A glutamate projecting from a helix marked this site on a bacterial damage-inducible protein. In the starting antibody Fv, two tyrosines and an arginine of VH gathered around it. Every structure described here was modelled, and every effect on binding was computed rather than measured.

Target sequence: MRSIRYSTKFKKNLELMIRRGKDVETIKVVIAALAEGRMLDRKYKDHALTGNFVGFRDCHIEPDWILIYRIEDEILYLEKTGTHSDLFR

Starting Fv: VH: QVQLQQSGPRLVRPSQTLSLTCAISGDSITKALRYWSWIRQSPSRGLEWLGRTAVFSRQYNYYAVSVKSRITVNPDTSRNQFTLQLNSVTPEDTALYYCARELFISIIDDVFDYWGQGTLVTVSS VL: QSALTQPASVSGSPGQSITISCTGTSSNIGSKDGVSWYQQHPDKAPKVLLYDVSKRASGVSSRFSGSKSGNTASLTISGLQAEDQADYHCSSLTNVVYFVFGGGTKLTVL

A model of the two together, with the target as the first chain:
Amino acid sequence: MRSIRYSTKFKKNLELMIRRGKDVETIKVVIAALAEGRMLDRKYKDHALTGNFVGFRDCHIEPDWILIYRIEDEILYLEKTGTHSDLFR
Amino acid sequence: QVQLQQSGPRLVRPSQTLSLTCAISGDSITKALRYWSWIRQSPSRGLEWLGRTAVFSRQYNYYAVSVKSRITVNPDTSRNQFTLQLNSVTPEDTALYYCARELFISIIDDVFDYWGQGTLVTVSS
Amino acid sequence: QSALTQPASVSGSPGQSITISCTGTSSNIGSKDGVSWYQQHPDKAPKVLLYDVSKRASGVSSRFSGSKSGNTASLTISGLQAEDQADYHCSSLTNVVYFVFGGGTKLTVL
Repeated sequence: MRSIRYSTKFKKNLELMIRRGKDVETIKVVIAALAEGRMLDRKYKDHALTGNFVGFRDCHIEPDWILIYRIEDEILYLEKTGTHSDLFR
Repeated sequence: QVQLQQSGPRLVRPSQTLSLTCAISGDSITKALRYWSWIRQSPSRGLEWLGRTAVFSRQYNYYAVSVKSRITVNPDTSRNQFTLQLNSVTPEDTALYYCARELFISIIDDVFDYWGQGTLVTVSS
Repeated sequence: QSALTQPASVSGSPGQSITISCTGTSSNIGSKDGVSWYQQHPDKAPKVLLYDVSKRASGVSSRFSGSKSGNTASLTISGLQAEDQADYHCSSLTNVVYFVFGGGTKLTVL
């Protein structure tokens, strides 16, 4: 089971999504699976990023709710979360 | 002021199902950012978290690995209460059982800020 | 066997300060600020004292303080009073959804 770390940006991103009425349980399910080392269900569209974002992964908590994360040395790093507009404007 | 009131039998025979109810006043089981948990306490094991419900779906319920095959925690939104069912009990399930409100603080921190009065359940013949 | 290790007992005199330790691993206490402390008097339910390592719950005296270093969290009670005699439990969240508790520490005020 991996240790979990999160950035200050992730914390603020998640607070914003909760304030918008998103269900925090939805993202907890995904984070728990990642921390346990399980593969995510196909519906989450989990994939490695490329180019300037090599080393990061993208998964879709919902169609327009993205989690950006990485895994190093048994640590799960939660980097960013939000809508496509929030993260890639 | 939030209060949690427990009810249920205090004696259960081995192999039967332990069932307890926790009634909530001063809060609503349907509110976001809180969960409703069961915790038990015994002299040999101390406090042991058993599981919780998040009102929206059973897929968001979580249970301790030690009891996962035998436990169900169910909300009853119409009565503003939740229940513990623990199947196939043995004497090792003898404990003081608490319900508690689990308040979301952050992604890695929740806290049990309100507790029921406790129900001592004895499992014996 | 608890996942978090606490001393079985500690004692102190009125007016003194005491510290109760709670030692875990890098996957619980050693990760982020996610340690809570509960006070339990005989025949009573636990009552939250601290959460997020050092934040006091509403109505909790400033005599209770918390800290964390590495895999060890500490509860410090200053100005010890007779009513502080109780059991003290630490807890940590593991894998965002699972809780572990310490074995508890009995505080005696002499």

Residues are numbered sequentially along each chain, not by an antibody scheme. Binder residues carry VH or VL, and all others belong to the target.

That glutamate, Glu25, met VH Tyr35, VH Arg52 and VH Tyr60. CDR-H3 lay against Tyr6, Leu14, Ile18, Val24, Lys28 and Ile31, while CDR-L3 reached Met1 and the helix from Ile31 to Glu36. This design was the first running best.

Mutant 1 carried VL T94V, at a CDR-L3 threonine that rested on Met1. Predicted affinity was essentially unchanged, and the replacement was not kept. Valine only grazed Met1. A hydrogen bond from VL Tyr98 to Glu36 appeared as one to Ser3 disappeared, perhaps an even trade.

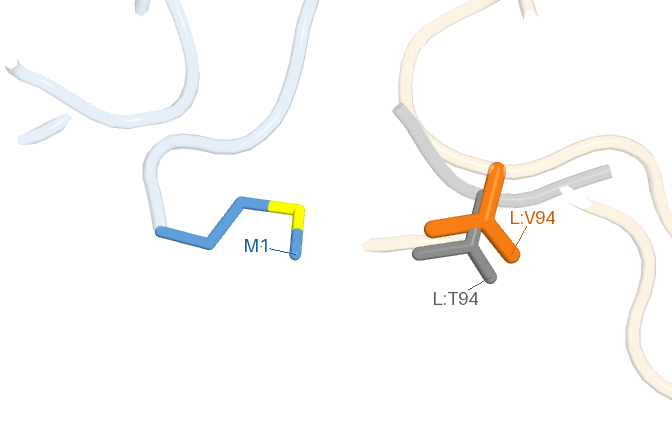
VL T94V beside Met1, with the old side chain in gray, the new one in orange and the target in blue. Here and below, any dashes link polar atoms that lie close in one sampled model; some don't hold up in repeat predictions, and the text doesn't count them.

Mutant 2 paired VH Y60F with VH S106L. The CDR-H2 tyrosine had lain against Glu25 and Val29 and hydrogen-bonded to Thr26, while the CDR-H3 serine had brushed Tyr6. This was a far poorer predicted binder. It could not be placed reliably on the target, so the lost tyrosine hydroxyl was only a suspect.

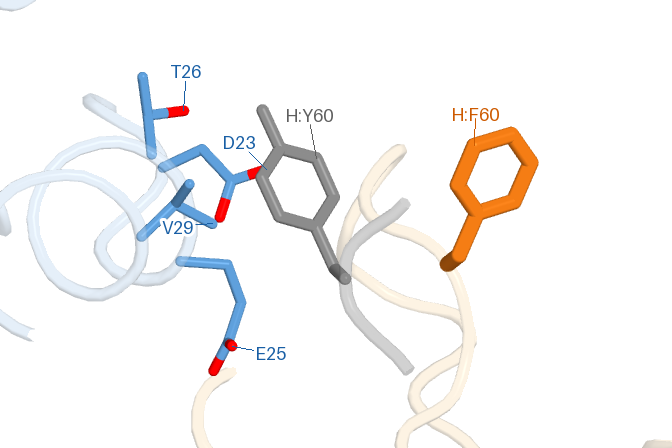
VH Y60F with Asp23, Glu25, Thr26 and Val29.

Mutant 3 combined VH F104Y, VL S31E and VL K32Y. The CDR-H3 phenylalanine had covered Ile18, Val24 and Lys28. In CDR-L1, the serine had skimmed Ile4 and Arg5, and the lysine Ile4. Predicted affinity held level, leaving the running best in place. VH Tyr104 kept the same partners, VL Glu31 grazed Arg5, and VL Tyr32 settled on Arg5 and Tyr6, added contact that brought no net gain.

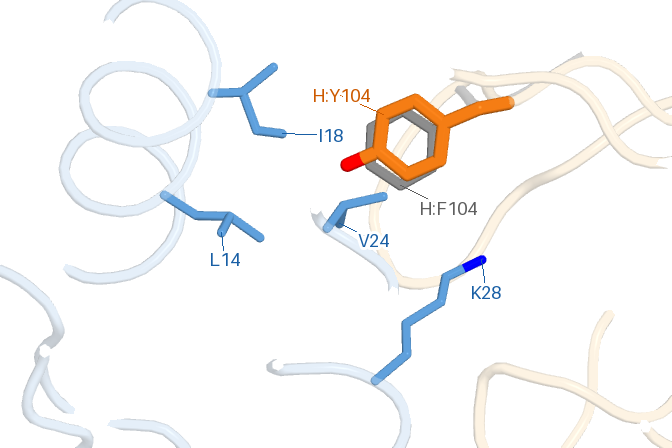
VH F104Y among Leu14, Ile18, Val24 and Lys28.

In mutant 4, VH L33G removed a CDR-H1 leucine from Ile18, and VL V96S replaced a CDR-L3 valine seated on Ile31 and Ala32. Predicted affinity was much lower. No dependable pose emerged, plausibly because two separate hydrophobic contacts had been stripped at once.

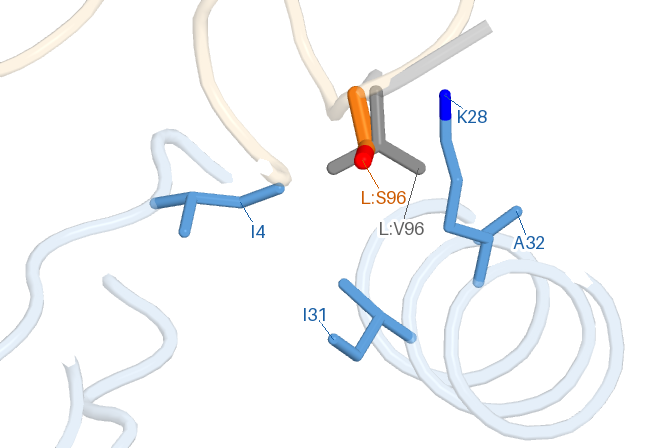
VL V96S with Ile4, Lys28, Ile31 and Ala32.

Mutant 5 brought together VH S106Y, VL S26Q and VL K32M. The VH serine and VL lysine had made glancing contact with Tyr6 and Ile4 respectively, and the VL serine's backbone had hydrogen-bonded to Ser3. The result was a poorer predicted binder. The tyrosine leaned on Tyr6 and Lys11, the glutamine bonded to Ser3 and the Met1 backbone, and the methionine met Met1. However, existing packing on Ile18, Tyr6 and Met1 was lost, suggesting that the newcomers had displaced useful neighbours.

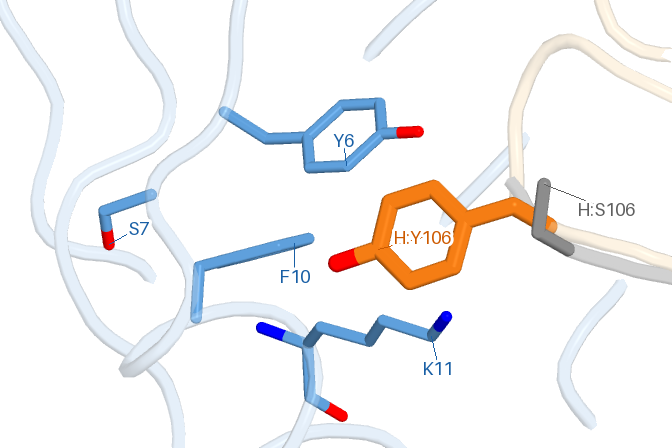
VH S106Y near Tyr6, Ser7, Phe10 and Lys11.

Mutant 6 held VL S31Q and VL N95D. The serine had hardly reached Ile4 and Arg5, whereas the asparagine had sat among Met1, Ala32 and Glu36, hydrogen-bonding to the glutamate. Predicted affinity fell sharply. With no trustworthy pose to inspect, repulsion between the new aspartate and Glu36 remained a reasonable guess.

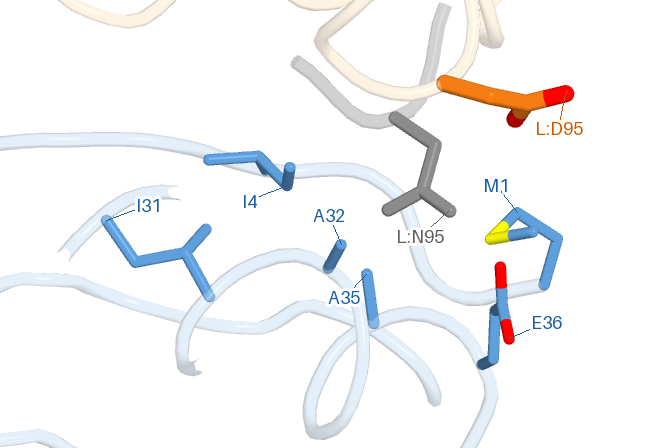
VL N95D with Met1, Ile4, Ile31, Ala32, Ala35 and Glu36.

Mutant 7 made VH F104W at the ring covering Ile18, Val24 and Lys28, plus VL S31D and VL Y98R. The serine had lightly touched Ile4 and Arg5, and the tyrosine Glu36. It was a much poorer predicted binder. Its pose was uncertain, and although tryptophan may have been too bulky, the three replacements could not be separated.

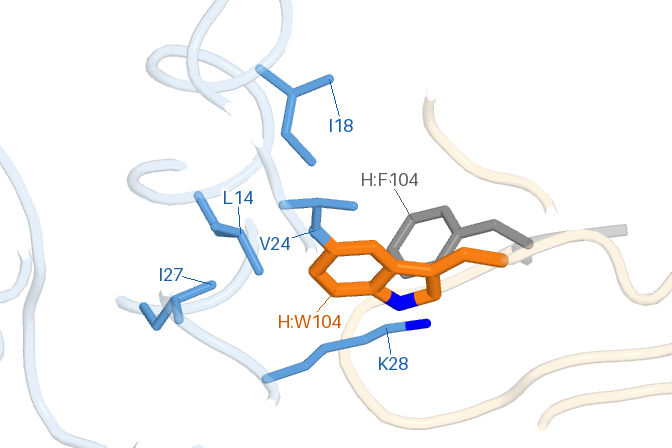
VH F104W among Leu14, Ile18, Val24, Ile27 and Lys28.

Mutant 8 joined VH F104Y, at that same ring, to VL F99T, at a CDR-L3 phenylalanine with no lasting target contact. Predicted affinity was far higher, and both replacements entered the running best. The tyrosine still covered Ile18, Val24 and Lys28, and the threonine stayed off the target. VL Ser26 gained a hydrogen bond to Ser3, while VH Asp110 lost its salt bridge with Lys28. These contacts did not explain the gain. Since mutant 3 had carried the tyrosine without net benefit, an indirect effect of the threonine on loop shape was possible.

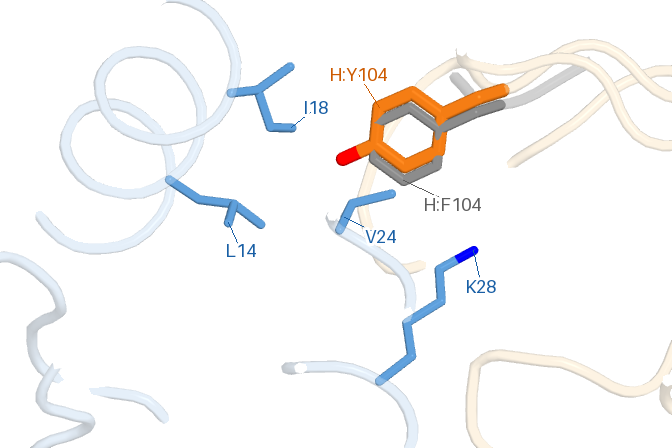
VH F104Y with Leu14, Ile18, Val24 and Lys28.

Mutant 9 introduced VH Y60L and VL V96Q, where the tyrosine had pressed on Glu25 and Val29 and the valine on Lys28, Ile31 and Ala32. Predicted affinity was lower than for the new running best. The pose shifted: leucine touched Glu25, Lys28 and Val29, and glutamine left Ala32 and bonded to the Lys28 backbone. VH Tyr35 lost its hold on Glu25, which new contacts elsewhere apparently failed to offset.

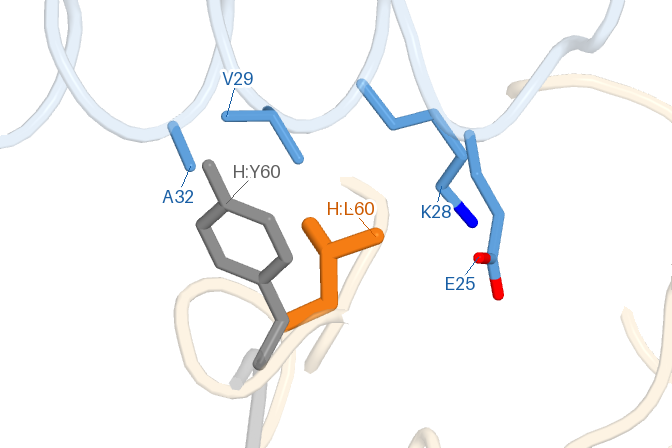
VH Y60L with Glu25, Lys28, Val29 and Ala32, the old binder overlaid on the new pose.

Mutant 10 had one replacement, VH Y35E, at the CDR-H1 tyrosine that lay on Glu25 and hydrogen-bonded to it and Lys28. A far poorer predicted binder resulted. No reliable pose was found, but exchanging a hydrogen-bond donor for a negative charge beside Glu25 probably turned attraction into repulsion.

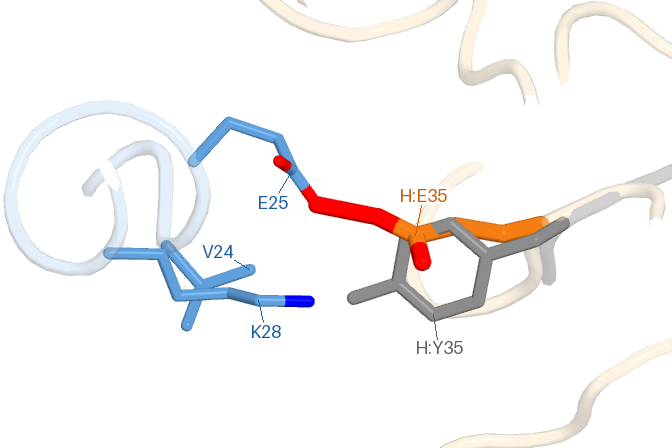
VH Y35E beside Val24, Glu25 and Lys28.

Mutant 11, VH S57K, changed a CDR-H2 serine that hydrogen-bonded to Asp23 and touched Glu25. It was a better predicted binder and became the running best. The longer lysine bonded to the backbone of Gly21, and its positive charge may also have suited the acidic surroundings.

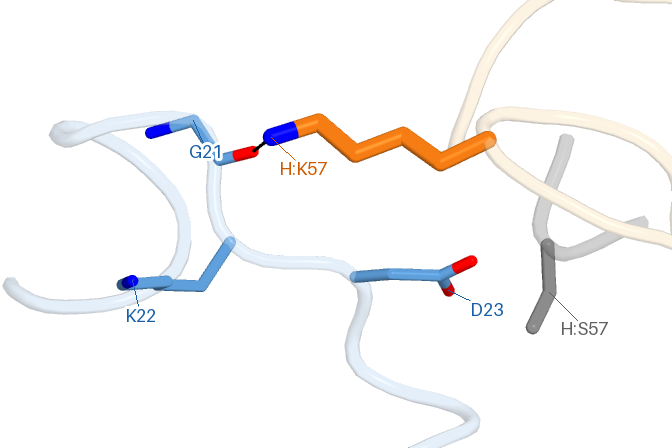
VH S57K with Gly21, Lys22 and Asp23, the old binder overlaid on the new pose.

In mutant 12, VL K32H replaced a lysine that now brushed Tyr6. Predicted affinity scarcely moved, so lysine stayed. Histidine bonded to the Ile4 backbone and lay against Arg5 and Tyr6. As in mutant 3, a ring against this strand seemed to add little.

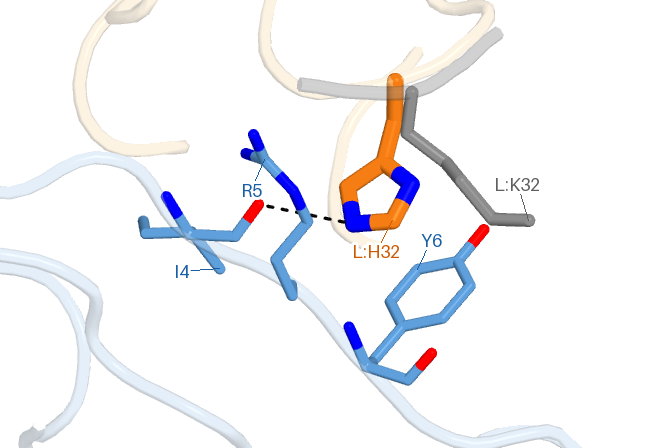
VL K32H along Ile4, Arg5 and Tyr6.

Mutant 13 comprised VH R58Q, VL S26N and VL S27T. The arginine had been in marginal contact with Asp23, and both serines with Ser3. It was a comparable predicted binder and was set aside. The asparagine made a backbone hydrogen bond to Ser3, but the glutamine and threonine only skimmed the target, suggesting tolerant positions at the rim.

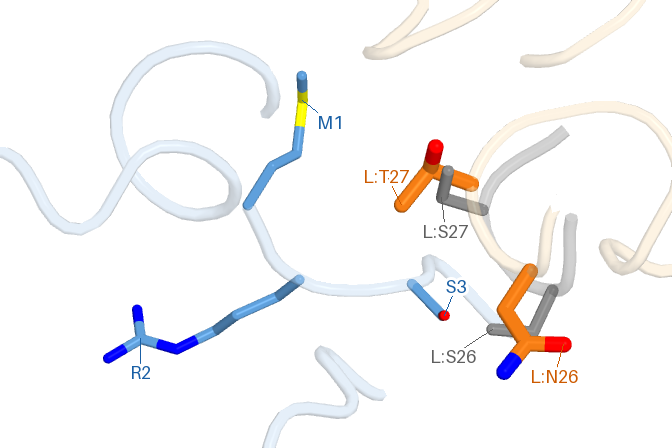
VL S27T and VL S26N near Met1, Arg2 and Ser3.

Mutant 14 carried VH I108D, VL T94Y and VL N95G. The CDR-H3 isoleucine had rested on Tyr6, the threonine had by now no steady partner, and the asparagine had engaged Met1, Ala32 and Glu36. Predicted affinity was higher, and all three passed into the running best. The aspartate kept Tyr6 and formed a salt bridge with Lys11, which also paired with VL Asp33. The tyrosine covered Met1, which the glycine only grazed, and VH Ile107 exchanged Ile31 for Lys11. Charge pairing was a plausible contributor, though no replacement was isolated.

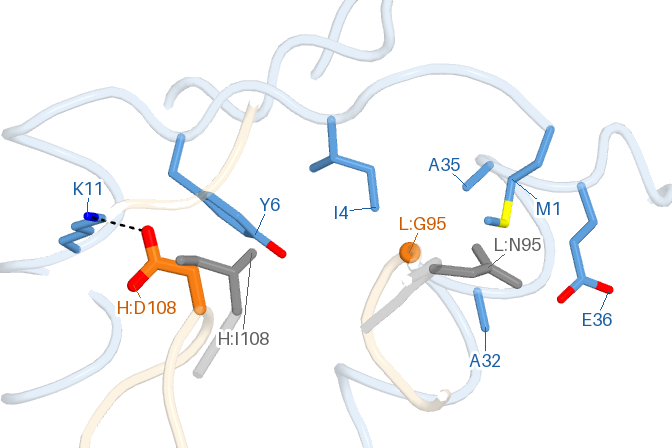
VL N95G and VH I108D with Met1, Ile4, Tyr6, Lys11, Ala32, Ala35 and Glu36.

Mutant 15 combined VH Y60D, VH Y104F and VL D33N. The first tyrosine had contacted Glu25, Thr26 and Val29, the second Ile18, Val24 and Lys28, and the aspartate Lys11. Predicted affinity came out far lower. Phenylalanine preserved the ring's contacts, but asparagine gave up the salt bridge, and VH Asp60 lost Thr26 and Val29 while approaching the like charge of Asp23. VH Ala54 and VH Tyr62 also let go of Glu25. The charge changes looked the likelier causes.

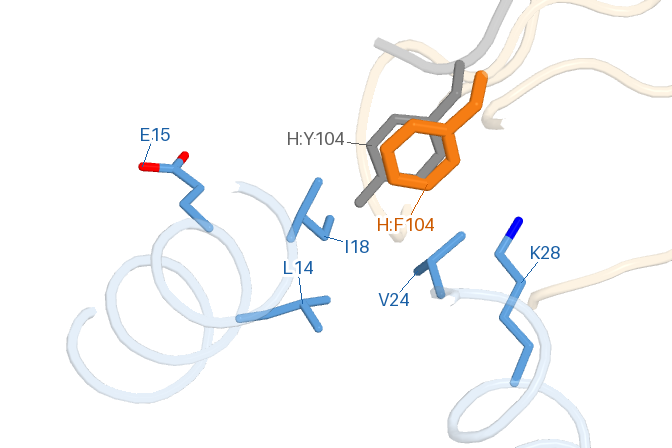
VH Y104F among Leu14, Glu15, Ile18, Val24 and Lys28.

Mutant 16 made VH Y60V at the tyrosine on Glu25, Thr26 and Val29, along with VL S26G and VL G95R. The serine's backbone had bonded to Ser3, and the glycine had just reached Met1, Ile4 and Tyr6. This was a poorer predicted binder. Valine retained only Glu25, VL Gly26 lost contact, and VL Asp33 parted from Lys11. Arginine lay on Met1 and bonded to the Arg2 backbone, seemingly too little to compensate.

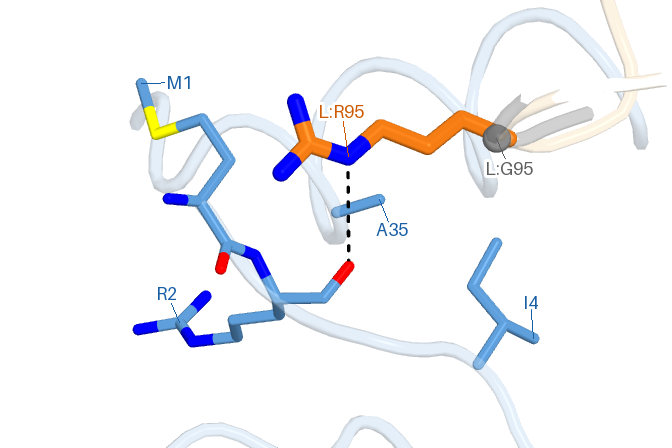
VL G95R with Met1, Arg2, Ile4 and Ala35.

Mutant 17, VL V96A, shortened the valine seated on Lys28, Ile31 and Ala32. Predicted affinity stayed about the same, and valine was retained. Alanine held only Ile31, and the contacts of VH Tyr104 with Lys28 and VL Asp33 with Lys11 lapsed. Fresh packing by VH Tyr62, VL Val97 and VL Tyr98 may have made up the difference.

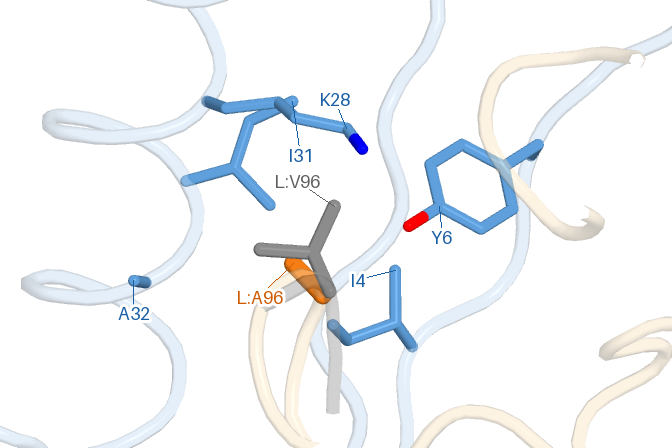
VL V96A with Ile4, Tyr6, Lys28, Ile31 and Ala32.

The overall best was mutant 14, a far better predicted binder than the start, with a confidently modelled interface. It carried S57K, F104Y and I108D in VH, and T94Y, N95G and F99T in VL.

Final Fv: VH: QVQLQQSGPRLVRPSQTLSLTCAISGDSITKALRYWSWIRQSPSRGLEWLGRTAVFKRQYNYYAVSVKSRITVNPDTSRNQFTLQLNSVTPEDTALYYCARELYISIDDDVFDYWGQGTLVTVSS VL: QSALTQPASVSGSPGQSITISCTGTSSNIGSKDGVSWYQQHPDKAPKVLLYDVSKRASGVSSRFSGSKSGNTASLTISGLQAEDQADYHCSSLYGVVYTVFGGGTKLTVL

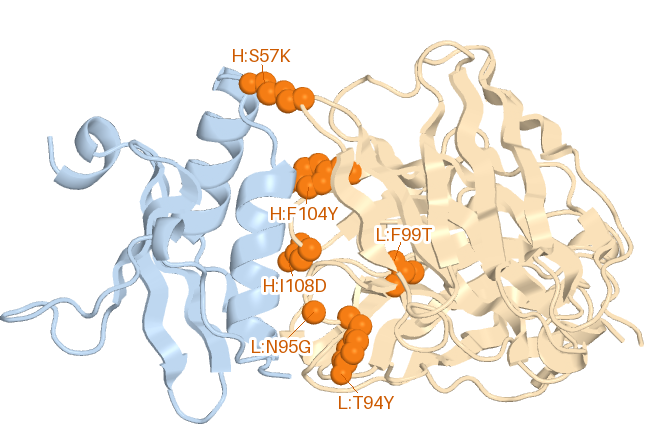
The whole final complex, with the target pale blue, the binder pale orange and side chains that differ from the start as orange spheres.

Overall, the predictions favored tyrosines at VH 35 and VH 60 around Glu25, and lysine at VH 57 reaching the Gly21 backbone. Every mutant that replaced VH Tyr60 fared worse, though each had other replacements too. The hydrophobic surface was covered by VH Leu33, VH Ile107 and a single aromatic ring at VH 104, while Ile31 accepted a small nonpolar residue, valine or alanine, at VL 96. Lys11 appeared to want acidic partners at VH 108 and VL 33. In CDR-L3, tyrosine at VL 94, glycine at VL 95 and threonine at VL 99 were favored, on evidence from combinations only.

The clearest thing to avoid, by these predictions, was negative charge facing Glu25, and probably facing Asp23 or Glu36. Tryptophan at VH 104 and polar residues at VL 96 appeared only in poorer predicted binders, and extra CDR-L1 contact along the target's N-terminal strand earned little.